# Side-chain swaps in a nanobody designed against MT2245

The target was the NlpC/P60 domain of the probable endopeptidase MT2245 from Mycobacterium tuberculosis.

Target sequence: GGDRTAVVQAALTQVGAPYAWGGAAPGGFDCSGLVMWAFQQAGIALPHSSQALAHGGQPVALSDLQPGDVLTFYSDASHAGIYIGDGLMVHSSTYGVPVRVVPMDSSGPIYDARRY

Starting nanobody, numbered sequentially along the chain: EVQLVESGGGVVQPGRSLRLSCAASGFTFSDAEDHWVRQAPGKGLEWIGNIDNDGDTYYNPSLKSLVTISRDDSTNTLYLQMNSLRAEDTAIYYCARIDMVKTEGRITIGASWGKGTLVTVSS

This is the structural model for those sequences.
Amino acid sequence: GGDRTAVVQAALTQVGAPYAWGGAAPGGFDCSGLVMWAFQQAGIALPHSSQALAHGGQPVALSDLQPGDVLTFYSDASHAGIYIGDGLMVHSSTYGVPVRVVPMDSSGPIYDARRY
Amino acid sequence: EVQLVESGGGVVQPGRSLRLSCAASGFTFSDAEDHWVRQAPGKGLEWIGNIDNDGDTYYNPSLKSLVTISRDDSTNTLYLQMNSLRAEDTAIYYCARIDMVKTEGRITIGASWGKGTLVTVSS
């Protein structure tokens, strides 16, 4: 569908954007800020909180991931990214590292996957 | 099609340095980024860092002081320099090339992986 494609495409336009704590707009994103912003481009309002993202929407088994699904990481769900297919995700990870496409499981243990 | 072959792994004593190589062949795509990733026994993948098409490098903050990524365009070879190796650095080390291609306003992603090279840090 168009919504999941629009989310993925919006996030990919931001590859190279700097990490900024509390950021949720082009020019600077934290992890959940990128997710929130990308979904906003598809008309879907999500919280600016990786913990809230980890518990909303519908749960998704990792074997059933589709592009646009939200991945959260660590036992406290302290990090988030957007699955883009083929075992890859786009995320804004931390200071000094701009938004990047990386293997989905290279940021730490996956907490959960959610579909919005 | 891009093919990637890692080399330079082996057994090394703690405290030593090691340089890994990743030889690339095939066409180079626009906006391609080259990455190093490792996997310790029984663990998930750990992103080490990347070098982009402009030569800028970015690193996992937990490893930033221990590693340096470089690329030699004349030999199409990616390098990972690792210093002050510790037992926890024992892992299979992979290189990956991630290409972003814009066609008619749509972005598509391609990824190529090497087969990995084992580094064992053991006294």
């Amino acid at each position: 569908g168009g919504d999941r494609t629009a989310v993925v495409q919006a996030a990919l336009t931001q590859v190279g954007a700097p990490y900024a704590w509390g950021g949720a707009a082009p020019g600077g994103f934290d992890c959940s800020g990128l997710v929130m912003w990308a979904f906003q481009q598809a008309g879907i309002a999500l919280p600016h909180s990786s913990q809230a993202l980890a518990h909303g929407g519908q749960p998704v088994a990792l074997s059933d991931l589709q592009p646009g699904d939200v991945l959260t990481f660590y036992s406290d769900a302290s990090h988030a990214g957007i699955y883009i297919g083929d075992g890859l995700m786009v995320h804004s990870s931390t200071y000094g590292v701009p938004v990047r496409v990386v293997p989905m499981d290279s940021s730490g243990p996956i907490y959960d996957a959610r579909r919005y | 099609e891009v093919q990637l072959v890692e080399s330079g792994g082996g057994v090394v004593q703690p405290g030593r340095s090691l340089r890994l190589s990743c030889a690339a062949s095939g066409f180079t795509f626009s906006d391609a980024e080259d990455h190093w990733v490792r996997q310790a026994p029984g663990k998930g993948l750990e992103w080490i860092g990347n070098i982009d098409n402009d030569g800028d490098t970015y690193y996992n903050p937990s490893l930033k002081s221990l590693v340096t990524i470089s690329r030699d365009d004349s030999t199409n070879t990616l390098y990972l320099q690792m210093n002050s190796l510790r037992a926890e650095d024992t892992a299979i080390y992979y290189c990956a090339r991630i290409d972003m291609v814009k066609t008619e306003g749509r972005i598509t992603i391609g990824a190529s992986w090497g087969k990995g090279t084992l580094v064992t840090v053991s006294s």

Every structure and binding outcome here was computed, and nothing was measured.

## CDR2 and the surface around target Arg100

The first candidate was p.Asn50Gln/p.Tyr58Asn. Binder Asn50 had grazed target Arg100, while binder Tyr58 had rested against target Pro98 and Arg100. The thing to know about this pair is that it greatly weakened the predicted interaction. No reliable binding position emerged, so the starting design remained the incumbent, the best design so far. Losing a broad aromatic surface may have hurt, but the two swaps could not be judged separately.

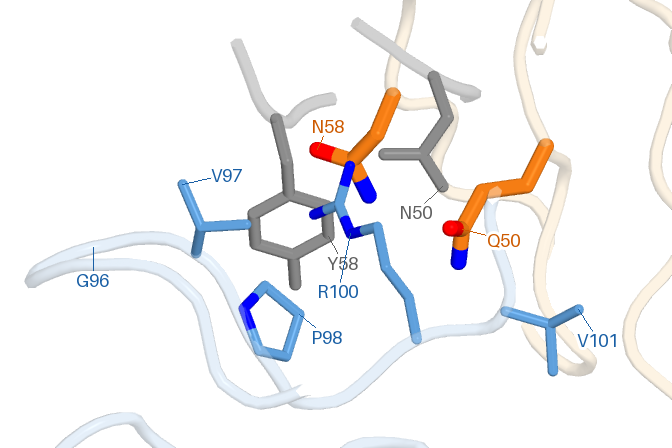
Swaps p.Asn50Gln/p.Tyr58Asn near target Pro98 and Arg100, with old side chains in gray, new ones in orange and target residues in blue. Dashes in these pictures mark polar contacts in a single prediction; some don't hold up in repeat predictions, and the text doesn't count them.

In p.Asp52Ala/p.Tyr59Leu, the old aspartate had formed a salt bridge with target Arg100, and the tyrosine had brushed target Val97. Predicted affinity after these swaps: reduced, so neither was kept. Binder Ala52 scarcely reached the arginine, and Leu59 remained marginal. Binder His35 gained a hydrogen bond to the backbone of target Val101, while binder Ile109 lost its packing on that valine. Removing the charge was a plausible cause, though it was not isolated.

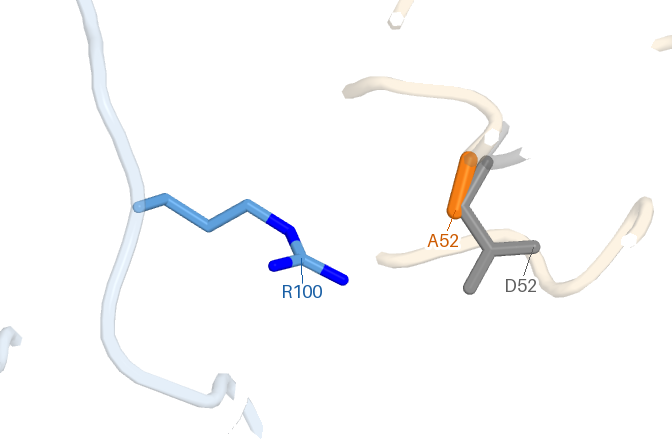
The p.Asp52Ala swap beside target Arg100.

## CDR2 and CDR3 together

The candidate p.Tyr58Glu/p.Ile107Asn replaced the ring lying on target Pro98 and Arg100, along with a CDR3 isoleucine that had packed against target Leu12 and Thr13 and hydrogen-bonded through its backbone to target Gln9. In the prediction, this variant seemed to bind far less strongly than the incumbent. It could not be placed with confidence and was dropped. Both swaps put polar groups where largely nonpolar surfaces had met, which probably made burial costly.

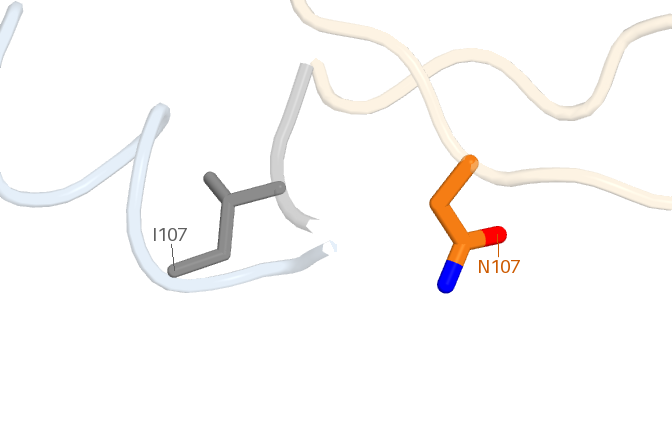
The p.Ile107Asn swap, with the old binder laid onto the new pose.

Next came p.Thr57Ala/p.Thr103Arg, at two binder positions without stable target contacts. This binder was expected to hold the target about as avidly as the incumbent, which stayed. Neither new residue engaged the target, which likely explained why even an added charge mattered little.

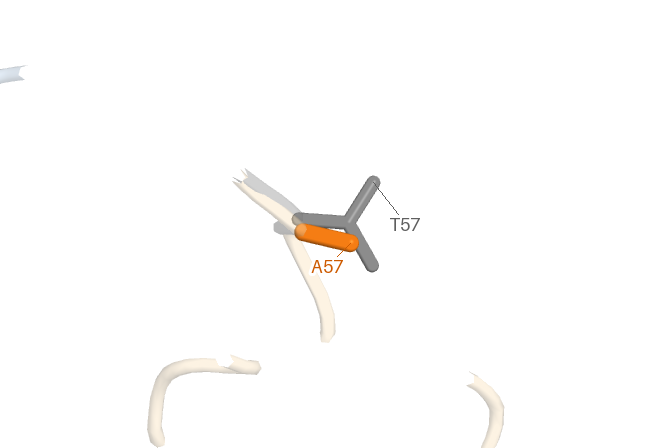
The p.Thr57Ala swap, with no target residue close enough to draw.

With p.Tyr58Lys/p.Ile109Phe, the tyrosine on target Pro98 and Arg100 changed alongside an isoleucine nestled against target Leu12, Ile84 and Val101. The main point was that the modelled interaction became much weaker. The candidate had no trustworthy pose and was set aside. Lysine might have been repelled by the target arginine, and phenylalanine might have been too bulky for the hydrophobic patch.

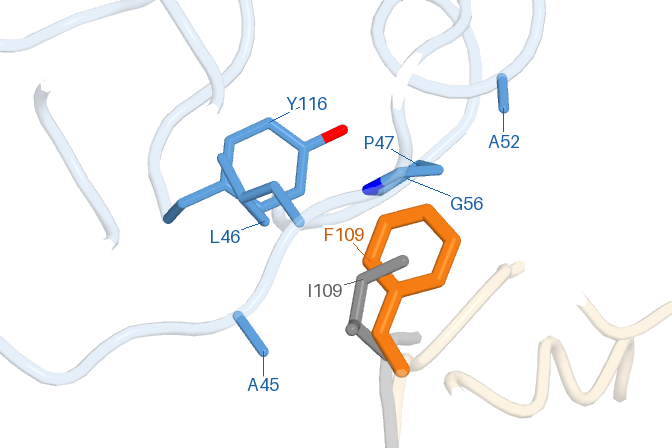
The p.Ile109Phe swap near target Leu46, Pro47 and Tyr116, with the old binder superimposed on the new pose.

Both swaps in p.Met100Tyr/p.Ile109Val lay in CDR3. The methionine had touched target Val15, and the isoleucine target Leu12, Ile84 and Val101. Computed affinity after the pair: improved, making this the new incumbent. Binder Tyr100 kept the contact with target Val15, added packing on target Val101 and hydrogen-bonded to that residue's backbone. Binder Val109 retained the isoleucine's partners. Tyrosine's combination of a flat ring and a polar tip offered a likely explanation, although the smaller valine could also have contributed.

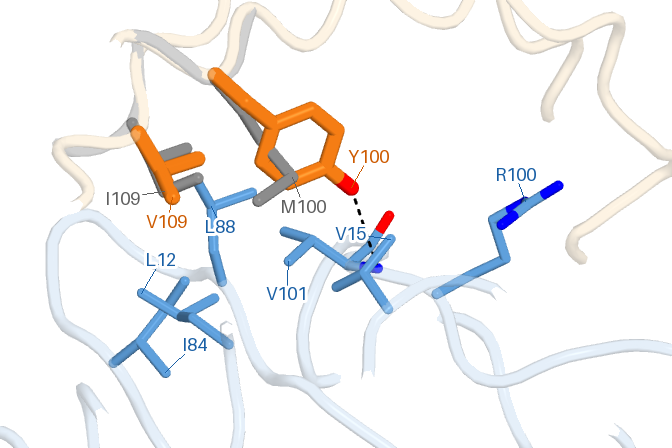
Swaps p.Met100Tyr/p.Ile109Val among target Leu12, Val15, Ile84 and Val101.

On that background, p.Glu33Asp/p.Val109Trp altered a CDR1 glutamate that had packed against target Arg100 and formed a salt bridge with it, plus the valine on target Leu12, Ile84 and Val101. As modelled, the variant appeared to bind much less strongly than the incumbent and was discarded. Its placement was too uncertain to assign contacts. Tryptophan may have overfilled a space suited to a small branched side chain.

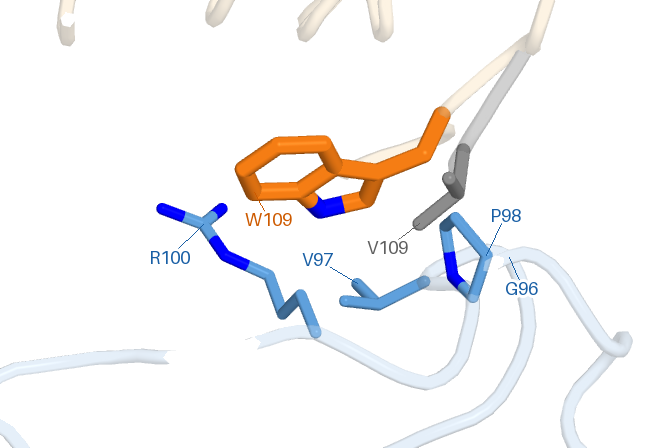
The p.Val109Trp swap near target Val97, Pro98 and Arg100, with the old binder overlaid on the new pose.

## The polar network at target Arg100

The single swap p.Asn50Gln lengthened a side chain that had only skimmed target Arg100. This binder was predicted to bind less avidly than the incumbent and was not retained. Binder Gln50 hydrogen-bonded to the arginine, but binder Glu33 lost its salt bridge and packing there. Binder Trp47 traded target Val97 for Arg100, and binder Ile98 picked up target Leu88. The new bond apparently came at the expense of a better arrangement.

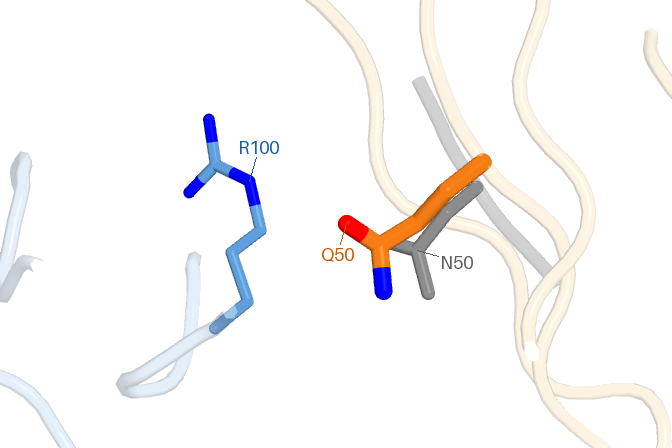
The p.Asn50Gln swap beside target Arg100.

In p.Glu33Asp/p.Arg106Ile, the glutamate paired with target Arg100 was shortened, and a binder arginine that had grazed target Thr5 and Gln9 was replaced. The thing to note was that the predicted interaction hardly changed, so the incumbent stayed. Binder Asp33 barely reached target Arg100, and binder Ile106 only brushed target Gln9. Binder Asp52 also lost its salt bridge, while binder Asn50 gained packing and a hydrogen bond with the target arginine. That may have compensated, but the contacts did not fully explain the tolerance. The result also pointed toward tryptophan as the main problem in p.Glu33Asp/p.Val109Trp.

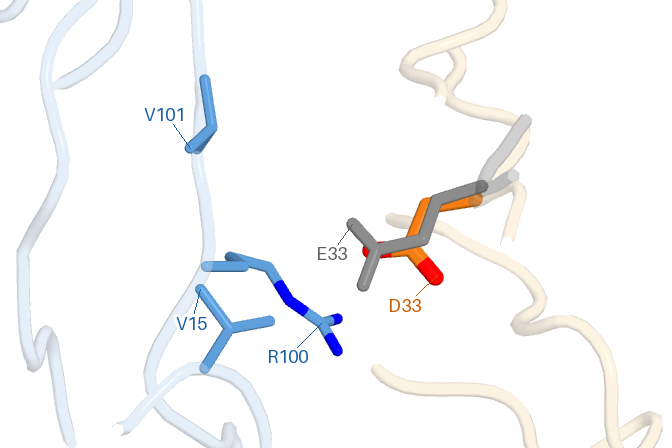
The p.Glu33Asp swap with target Val15, Arg100 and Val101.

The pair p.Asn50Glu/p.Tyr58Met changed the asparagine at the edge of target Arg100 and the tyrosine then resting on target Pro98. Expected affinity after these swaps: sharply reduced, and both were rejected. Binder Glu50 packed and formed a salt bridge with target Arg100, and binder Met58 lay against target Pro98 and Arg100. However, binder Asp52 lost its salt bridge, and binder Trp47 and Tyr100 lost their hydrogen bonds to the backbones of target Ser106 and Val101, respectively. Another acid beside the arginine may have competed with its existing partners and unsettled the wider interface.

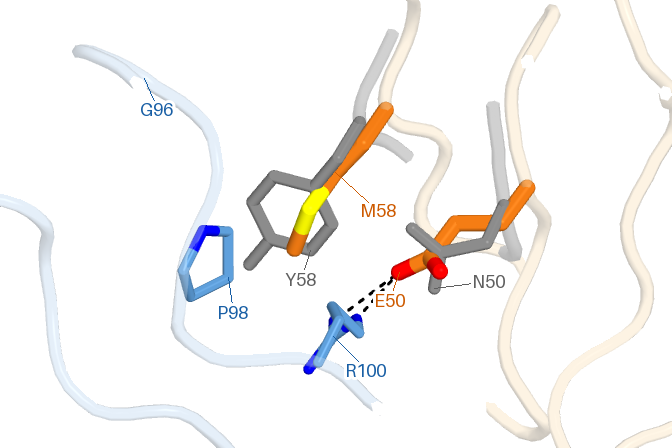
Swaps p.Asn50Glu/p.Tyr58Met with target Gly96, Pro98 and Arg100.

## The contact loops and their margins

The swap p.Asp99Ser removed a CDR3 charge that had made no lasting contact with the target. The variant seemed, by prediction, to bind slightly more strongly than the incumbent, and it took over. Binder Ser99 made no steady contact either, so the contacts left this small gain unexplained.

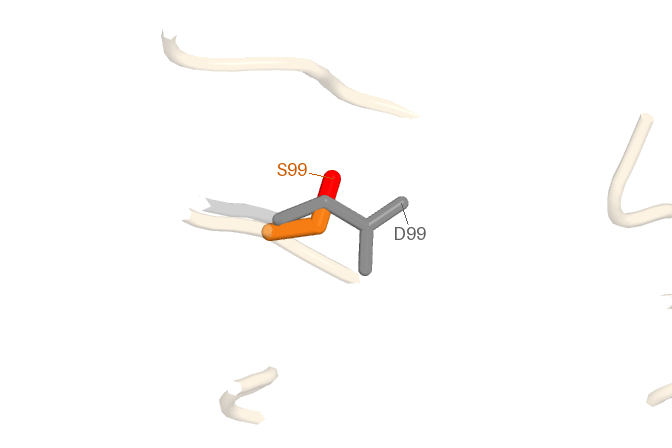
The p.Asp99Ser swap, with no target residue within drawing range.

In p.Arg106Asn/p.Val109Trp, the old arginine had lightly touched target Gln9, and the valine had sat against target Leu12 and Ile84. This binder was expected to bind far less avidly than the incumbent and was not kept. Once more, a candidate with an aromatic residue at binder position 109 lacked a convincing pose. That suggested a size limit, although each such swap had been paired with another.

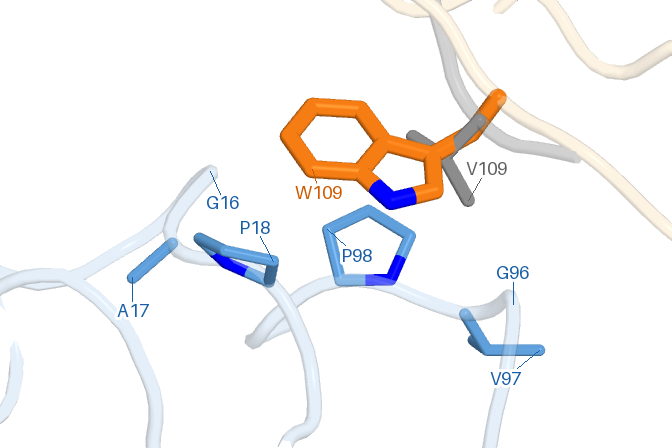
The p.Val109Trp swap near target Pro18, Val97 and Pro98, with the old binder laid onto the new pose.

On its own, p.Asp52Trp replaced an acid bridged to target Arg100 with a large ring system. What mattered here was that the computed interaction weakened greatly, leaving the incumbent in place. Binder Trp52 packed against target Val15 and Arg100, binder His35 hydrogen-bonded to the target Val101 backbone, and binder Ile98 reached target Leu88. Yet the aspartate's salt bridge was gone, and binder Glu33 no longer packed on the arginine. Added bulk was probably a poor substitute for a compact, complementary charge.

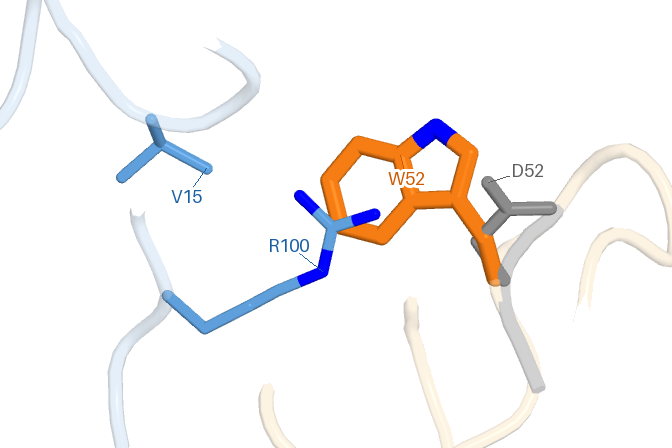
The p.Asp52Trp swap beside target Val15 and Arg100.

Two binder alanines changed in p.Ala32Tyr/p.Ala111Ser. The first had no stable target partner, and the second had packed against target Leu88. Predicted affinity after the pair: improved, and both swaps were carried forward. Binder Tyr32 made no steady contact, binder Ser111 only grazed target Leu88, and binder Tyr100 lost its hydrogen bond to the target Val101 backbone. These contacts did not account for the gain, and neither swap could be credited alone.

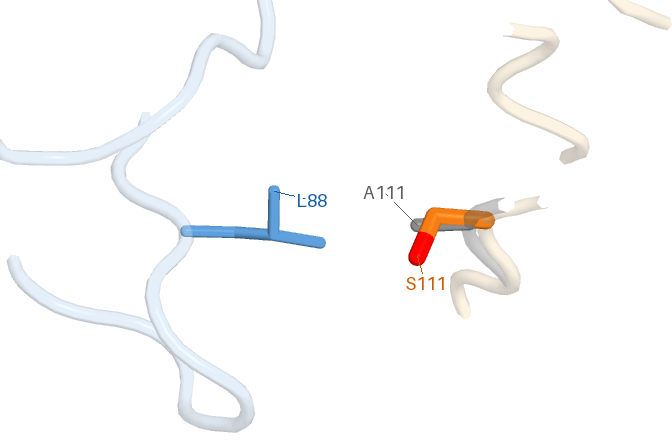
The p.Ala111Ser swap beside target Leu88.

The swap p.Tyr59Phe removed the hydroxyl from a residue in glancing contact with target Val97. The modelled variant appeared to bind about as strongly as the incumbent, which was retained. Binder Phe59 was equally peripheral, suggesting that the hydroxyl had contributed little. Binder Arg106 and Val109 gained packing on target Gln9 and Val101, respectively, without evident benefit.

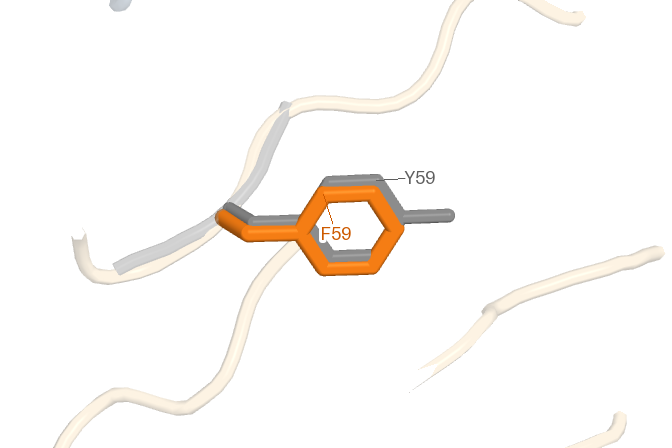
The p.Tyr59Phe swap, with no target residue near enough to show.

## The whole interface

The best design carried p.Ala32Tyr/p.Asp99Ser/p.Met100Tyr/p.Ile109Val/p.Ala111Ser. It had a confidently modelled interface and was predicted to bind far better than the starting nanobody.

Final sequence: EVQLVESGGGVVQPGRSLRLSCAASGFTFSDYEDHWVRQAPGKGLEWIGNIDNDGDTYYNPSLKSLVTISRDDSTNTLYLQMNSLRAEDTAIYYCARISYVKTEGRITVGSSWGKGTLVTVSS

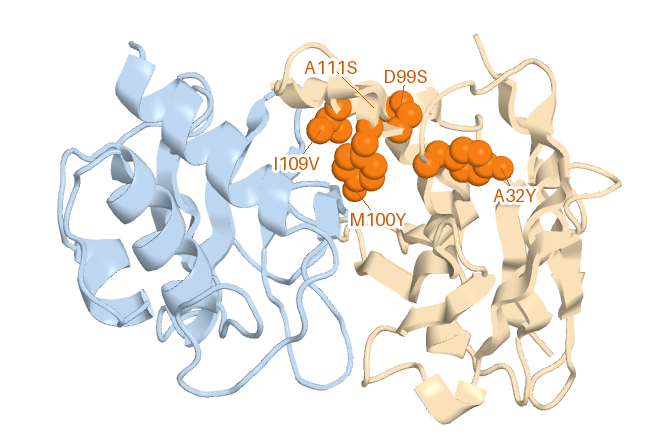
The final complex, with the target in pale blue, the binder in pale orange and side chains that differ from the start as orange spheres.

Around target Arg100, the predictions favored a binder with the acids Glu33 and Asp52, a modest Asn50, and an aromatic Tyr58 that also covered target Val97 and Pro98. In CDR3, they favored binder Tyr100 against target Val15 and Val101, together with branched aliphatic residues: Ile98 on target Val101, Ile107 on target Leu12 and Thr13, and Val109 on target Leu12 and Ile84.

The binder's framework supplied further nonpolar contacts, which no swap tested. Its Leu45 and Trp113 met target Pro103, its Pro61 met target Thr94, and its Trp47 lay on target Val97, Val102 and Ser106, sharing a backbone hydrogen bond with the serine.

The predictions disfavored longer side chains at binder position 50 and removal of the acid at 52. They also disfavored every candidate that replaced binder Tyr58, made position 107 polar or put an aromatic residue at 109, though those lessons came only from paired swaps. New contacts alone were a poor guide, since several arrived as established ones were lost, and some predicted gains came with no new contact at all.